Side-chain edits in a minibinder against AlgF

The target was alginate biosynthesis protein AlgF from Pseudomonas.

Target sequence: MYPRICKWAGLYLALGVSFGLACTAQAAPEIAQLYASKLPEGSAWVRVVNPSDNAVQVRVDQSTDFALSAQSVVASPFQVVDSRQPLHVTVNGREIKGLNVPKNAWVTLILDSNPANPPRLVVDPPVRGKDLRAELNIYNLSAGCETANIQLANGASVFNQLPFNGQAQRTINPVQATLIANCGKTTSLPFKLEPFKASDRYSLFLIGSSQSPRLIGLVDQTAP

Starting binder: QRELEAELEFEEDEIDDALDALYDNADIVEQLRYDQSDKDFITYTFRVRKGGKPYLLKIRVKAQ

Predicted structure:
Amino acid sequence: MYPRICKWAGLYLALGVSFGLACTAQAAPEIAQLYASKLPEGSAWVRVVNPSDNAVQVRVDQSTDFALSAQSVVASPFQVVDSRQPLHVTVNGREIKGLNVPKNAWVTLILDSNPANPPRLVVDPPVRGKDLRAELNIYNLSAGCETANIQLANGASVFNQLPFNGQAQRTINPVQATLIANCGKTTSLPFKLEPFKASDRYSLFLIGSSQSPRLIGLVDQTAP
Amino acid sequence: QRELEAELEFEEDEIDDALDALYDNADIVEQLRYDQSDKDFITYTFRVRKGGKPYLLKIRVKAQ
Repeated sequence: MYPRICKWAGLYLALGVSFGLACTAQAAPEIAQLYASKLPEGSAWVRVVNPSDNAVQVRVDQSTDFALSAQSVVASPFQVVDSRQPLHVTVNGREIKGLNVPKNAWVTLILDSNPANPPRLVVDPPVRGKDLRAELNIYNLSAGCETANIQLANGASVFNQLPFNGQAQRTINPVQATLIANCGKTTSLPFKLEPFKASDRYSLFLIGSSQSPRLIGLVDQTAP
Repeated sequence: QRELEAELEFEEDEIDDALDALYDNADIVEQLRYDQSDKDFITYTFRVRKGGKPYLLKIRVKAQ
């Protein structure tokens, strides 16, 4: 039995953070999440990503349908759902069963290229309202790219050794950037990020085969 | 390859703060798995990088 009052010490030690914060019982409810505090308790945000070139029609709960493909619109906007109920997602008219999302979470649901396989559920980083810098998220969805490196065109590393099916985040300064992905010796075409805005969240999807990797980027959107 | 590992358990009302702390203090956070198959627990598996060192972190959340 682990002492529960020291679980925070375990977290901060795992992060290499100094003691003193883990057991001080922070005032966790001081600041509510911006959008989560305005929604019914138990709400969450869900989007769907299709890394395949084969288009599918996707519906989340009672949303409009979204035609998704890596060749056109790779991701739906984030939509509010009730996390206390099973998530209802259909892909080409077929309901995906057994999906549950945590409350107050932002979730990216990644469709498999084989429709017989269940989608992968990624709990995205929390939306934090105190950062003045942009957030950059990367999803390695390039089949066969066991580790990916993302770098600036000038050679500076942005993400290093991102595994296939991995998701990673970092904050970045609001500068214009051109990014290149590497899968071993194979390099993607340069991808030019739109000029950054403070507090924006950017998603990059590394898709395609490891022999022809592509970056697709977007600013994260919520559904009206 | 072996990585440093930790497993932590949080209540459902603590997980938001735990995830905030994780993302606020790490340089890079990779989510490797989200497992909701256990009736009693939801499990996150992260690889966390701070100063270039990777660390495997499992977080279990008591469901309901």

Every structure and outcome here came from computational prediction, with nothing measured in a lab.

In round 1, the binder edit A63K ranked worse than the starting design, which remained the incumbent, the best design so far. A63 sat in a loop with no lasting target contact, and the lysine variant could not be placed reliably on the target, so the contacts did not explain the loss.

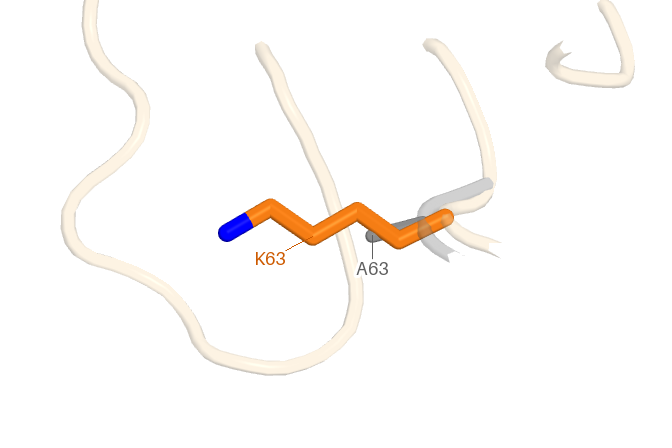
A63K on the incumbent's pose, with the old side chain gray and the new one orange; target residues, otherwise blue, are too distant to appear. Throughout, dashed lines are the polar contacts of just the one model drawn; the text counts only contacts that most of the models share.

Round 2 paired Y23V with K50V and was predicted to bind worse. Y23, on the binder's helix, had rested against target P125, P126 and Q169, while K50 in strand 3 only grazed target L15. Aromatic rings stack well on prolines, so valine may have covered them poorly, but the variant's placement was uncertain and either edit could have been responsible.

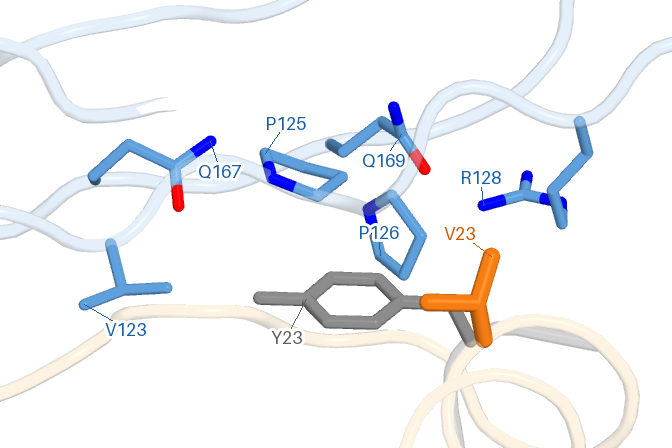
Y23V on the incumbent's pose, near target P125, P126 and Q169.

R33Y, in round 3, was predicted to be damaging. It replaced a flexible, charged side chain in strand 2 with an aromatic one. R33 had no consistent partner on the target and the variant had no dependable pose, leaving the cause unclear.

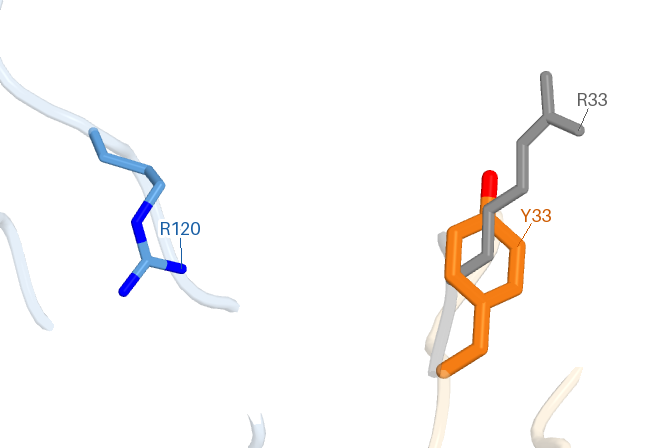
R33Y with target R120.

Round 4 combined A21V and P54T, ranked better and became the incumbent. On the helix, A21 had touched target Y12, whereas valine reached both L11 and Y12, a plausible fit for a slightly larger nonpolar group. Position 54 in strand 4 made no steady contact before or after, and binder D24 lost its salt bridge to target K130. The gain could not be assigned to either edit alone.

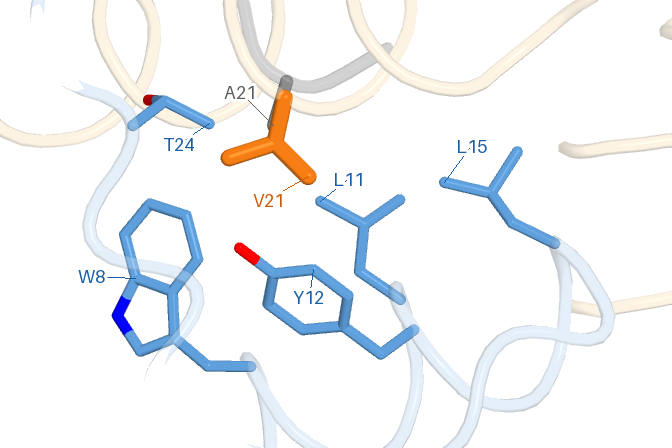
A21V among target W8, L11, Y12 and L15.

With E14I and Y55W, round 5 ranked far worse. Helix residue E14 had formed a salt bridge with target K7, and Y55 in strand 4 had leaned on target A14. No reliable pose emerged, but isoleucine cannot pair with a charge, and tryptophan may have been too bulky.

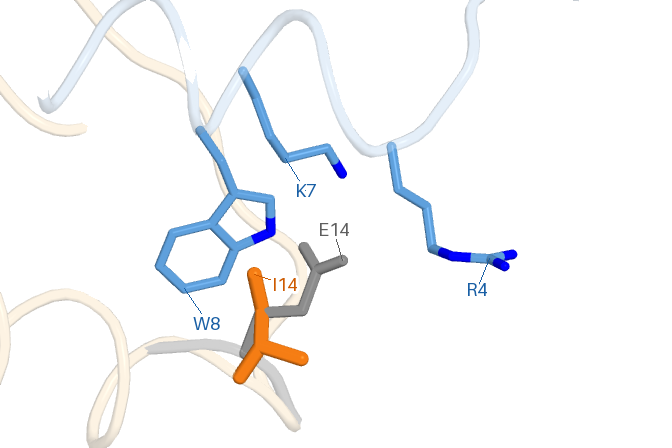
E14I on the incumbent's pose, near target R4, K7 and W8.

In round 6, K50E was predicted to bind worse. The binder's lysine had only brushed target L15, and the variant's position was unresolved. Both variants that removed this positive charge had lost ground, so it may have mattered in a way the direct contacts did not show.

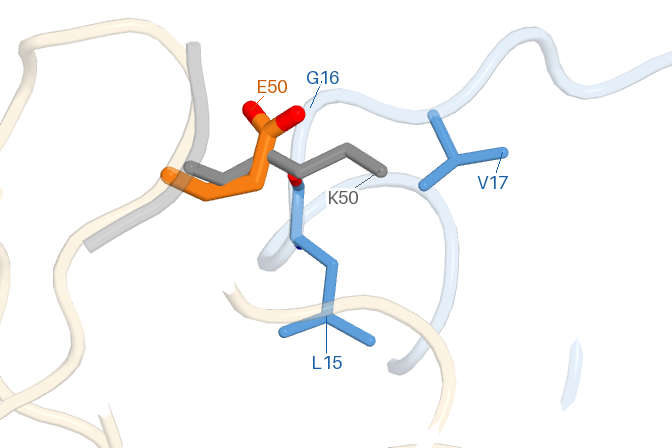
K50E beside target L15, G16 and V17.

Round 7's edit, I42D, was predicted to be advantageous and was carried forward. Neither isoleucine nor aspartate at this strand 3 position held a contact with the target, so the interface offered no explanation for the benefit.

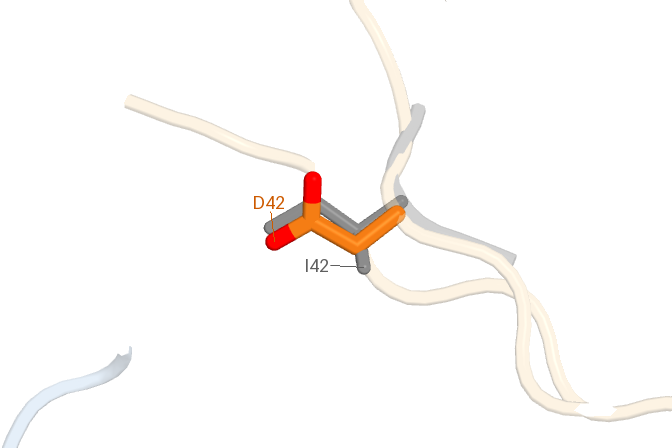
I42D, with no target residue near enough to draw.

F10M and N25R, in round 8, were predicted to be severely damaging. F10 in strand 1 had lain against target K7, W8 and L11, and helix residue N25 against target L15 and V17. The variant lacked a trustworthy pose. Losing a flat ring beside a tryptophan and bringing a charge to a nonpolar patch were both plausible costs.

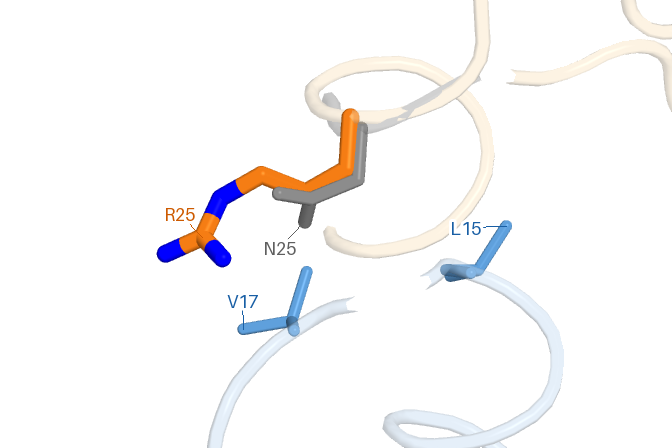
N25R on the incumbent's pose, beside target L15 and V17.

Round 9 introduced L8F and Q31D and ranked far worse. L8 in strand 1 had fitted against target G10 and L11. Q31 in strand 2 had hydrogen-bonded to the backbone of target V123 and paired backbone to backbone with target Q167. The new contacts were uncertain, but phenylalanine may have crowded the target helix, and aspartate's shorter side chain lacks glutamine's hydrogen-bond donor.

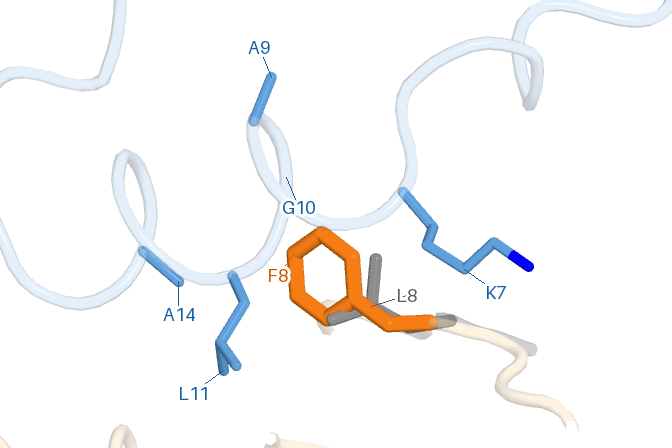
L8F on the incumbent's pose, near target K7, G10, L11 and A14.

In round 10, the variant with L19K and R33K was predicted to bind better and became the incumbent. Helix residue L19 had packed against target P126, whereas lysine only skimmed V123 and P126. Position 33 still had no regular partner, but binder I28 gained contact with target R170. A small shift in seating may have helped, though neither edit was tested alone.

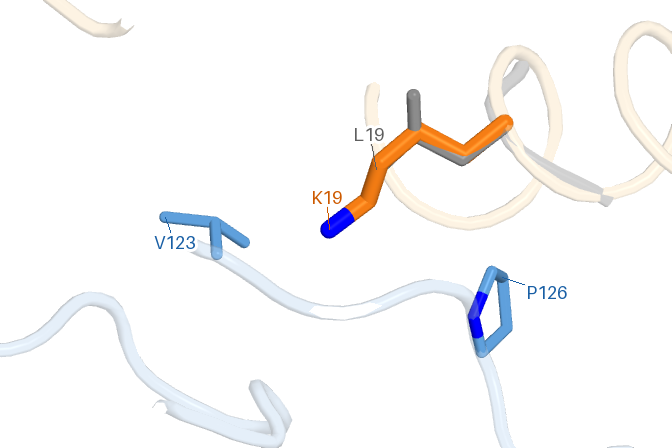
L19K with target V123 and P126.

A18W and D20Q together ranked far worse in round 11. On the helix, A18 had nestled against target W8, and D20 had formed a salt bridge with target R128. The variant could not be positioned with confidence. Tryptophan may not have fitted where a methyl group had, and neutral glutamine gave up the charge pairing.

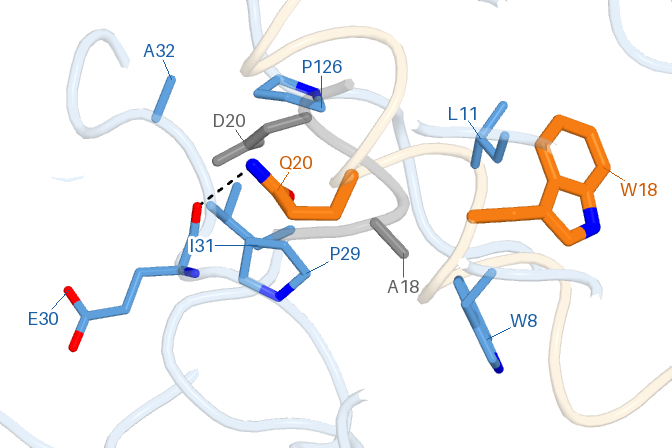
D20Q and A18W with target W8, L11, P29 and P126.

Round 12, with E9A and R47L, was predicted to bind much worse. E9 in strand 1 had scarcely reached target K7, while R47 in strand 3 had hydrogen-bonded to the backbone of target Q161. Leucine's side chain cannot make that bond, a possible cause, although there was no dependable pose to support it.

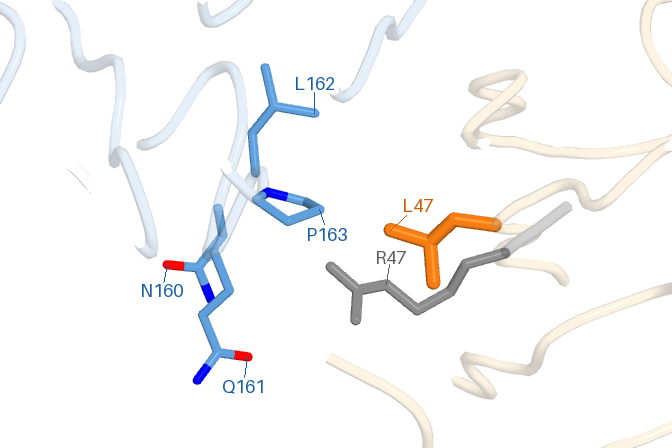
R47L on the incumbent's pose, along target N160 to P163.

In round 13, D24N and L32Q were predicted to be strongly damaging. On the helix, D24's salt bridge to target R128 dwindled to a faint touch with asparagine. In strand 2, glutamine still met target P163, as leucine had, but set a polar group against a nonpolar ring. Either change could have outweighed the new hydrogen bond from binder R47 to the backbone of target N160.

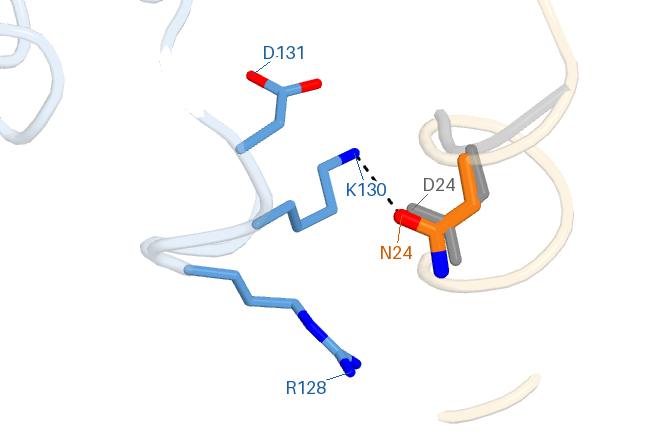
D24N near target R128, K130 and D131.

Round 14 joined A18Y to Q36L and ranked far worse. A18 had contacted target W8, and loop residue Q36 had hydrogen-bonded to the backbone of target N100. The variant's pose was unsettled. As in round 11, a large ring at position 18 suggested crowding, but losing the glutamine amide could also have contributed.

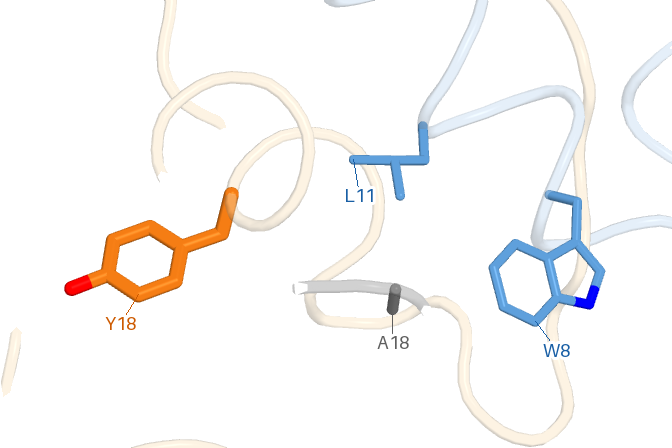
A18Y on the incumbent's pose, beside target W8 and L11.

The round 15 variant, carrying D16H and V21L, was predicted to bind much worse. On the helix, D16 had hydrogen-bonded to target N104, and V21 had sat against target L11 and Y12. With no reliable placement, the reasons remained inferences: histidine may have spoiled the bond's geometry, or leucine may have outgrown the space.

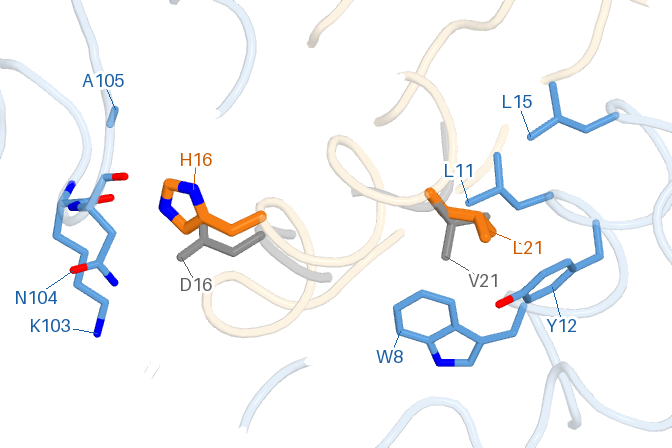
D16H and V21L on the incumbent's pose, with target L11, Y12 and N104.

D17P and D27F ranked far worse in round 16. D17 had touched target W8 and P29, while D27 in strand 2 had lain at the fringe of target Q169, R170 and T171. The new contacts could not be established. Position 17 lay in the helix, which proline may have disrupted because it lacks a backbone amide hydrogen.

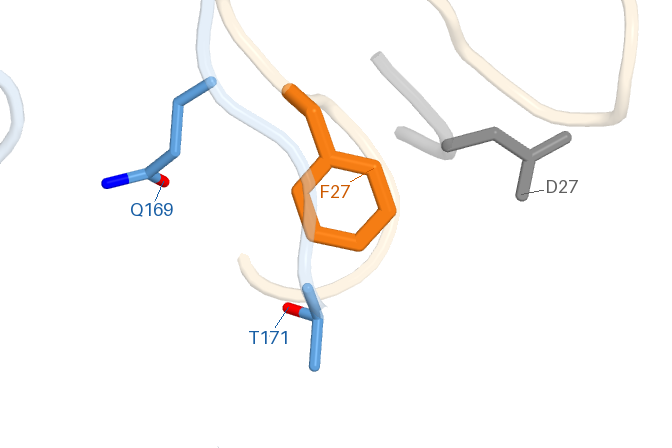
D27F on the incumbent's pose, near target Q169 and T171.

In round 17, V21A and E30M were predicted to be advantageous, and both were kept. Restoring alanine gave up target L11 but retained Y12. In strand 2, E30 had packed against target L162 and A168, and methionine kept both and added Q161. An uncharged, flexible side chain plausibly suited that largely nonpolar patch, though the pairing left the credit unresolved.

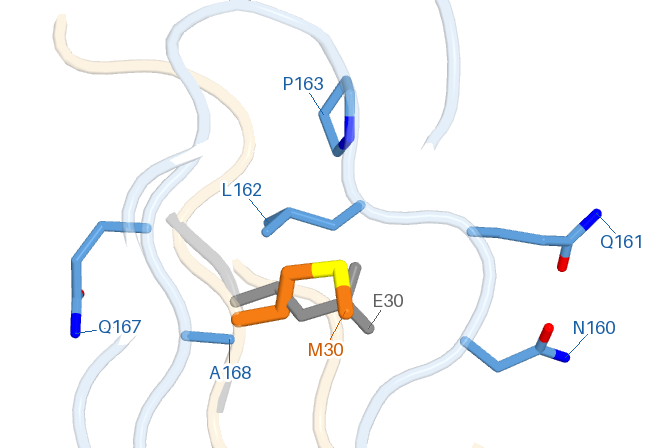
E30M among target Q161, L162, P163 and A168.

The round 17 design was the best overall and ranked far better than the start, from which it differed by L19K, E30M, R33K, I42D and P54T.

Final binder: QRELEAELEFEEDEIDDAKDALYDNADIVMQLKYDQSDKDFDTYTFRVRKGGKTYLLKIRVKAQ

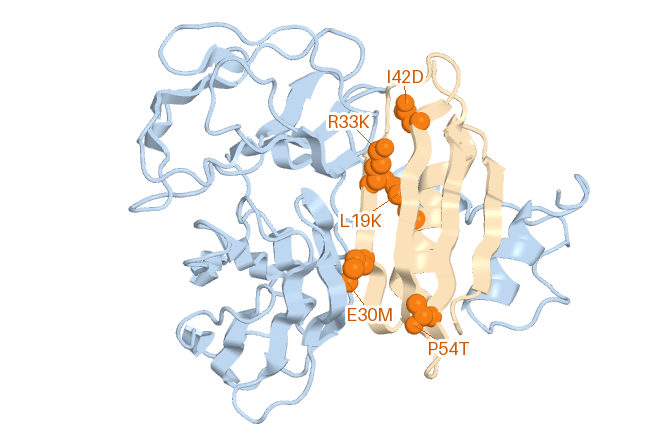
The whole final complex, with the target pale blue, the binder pale orange and side chains that differ from the start as orange spheres.

The predictions favored a binder that covered the target's helical surface from K7 to L15 with mostly nonpolar groups: binder L8, F10 and Y55, together with small side chains at 18 and 21. Alanine and valine at 21 each appeared in an improved design. Along the target's strands, binder V29 and Q31 paired backbones with target Q169 and Q167, flanked by hydrophobic binder residues I28, M30 and L32. Binder tyrosines supplied further packing, Y23 on target P125 and P126, and Y34 and Y44 on target V123.

The favored designs also kept binder acids at 14 and 24, opposite target K7 and R128, and hydrogen-bonding side chains at 16, 31, 36 and 47. The predictions argued against removing these polar partners, putting large rings at 18 or placing proline in the helix, although all of that evidence came from paired edits. Single edits favored aspartate at 42 and disfavored tyrosine at 33, glutamate at 50 and lysine at 63, even though those positions had little or no contact with the target.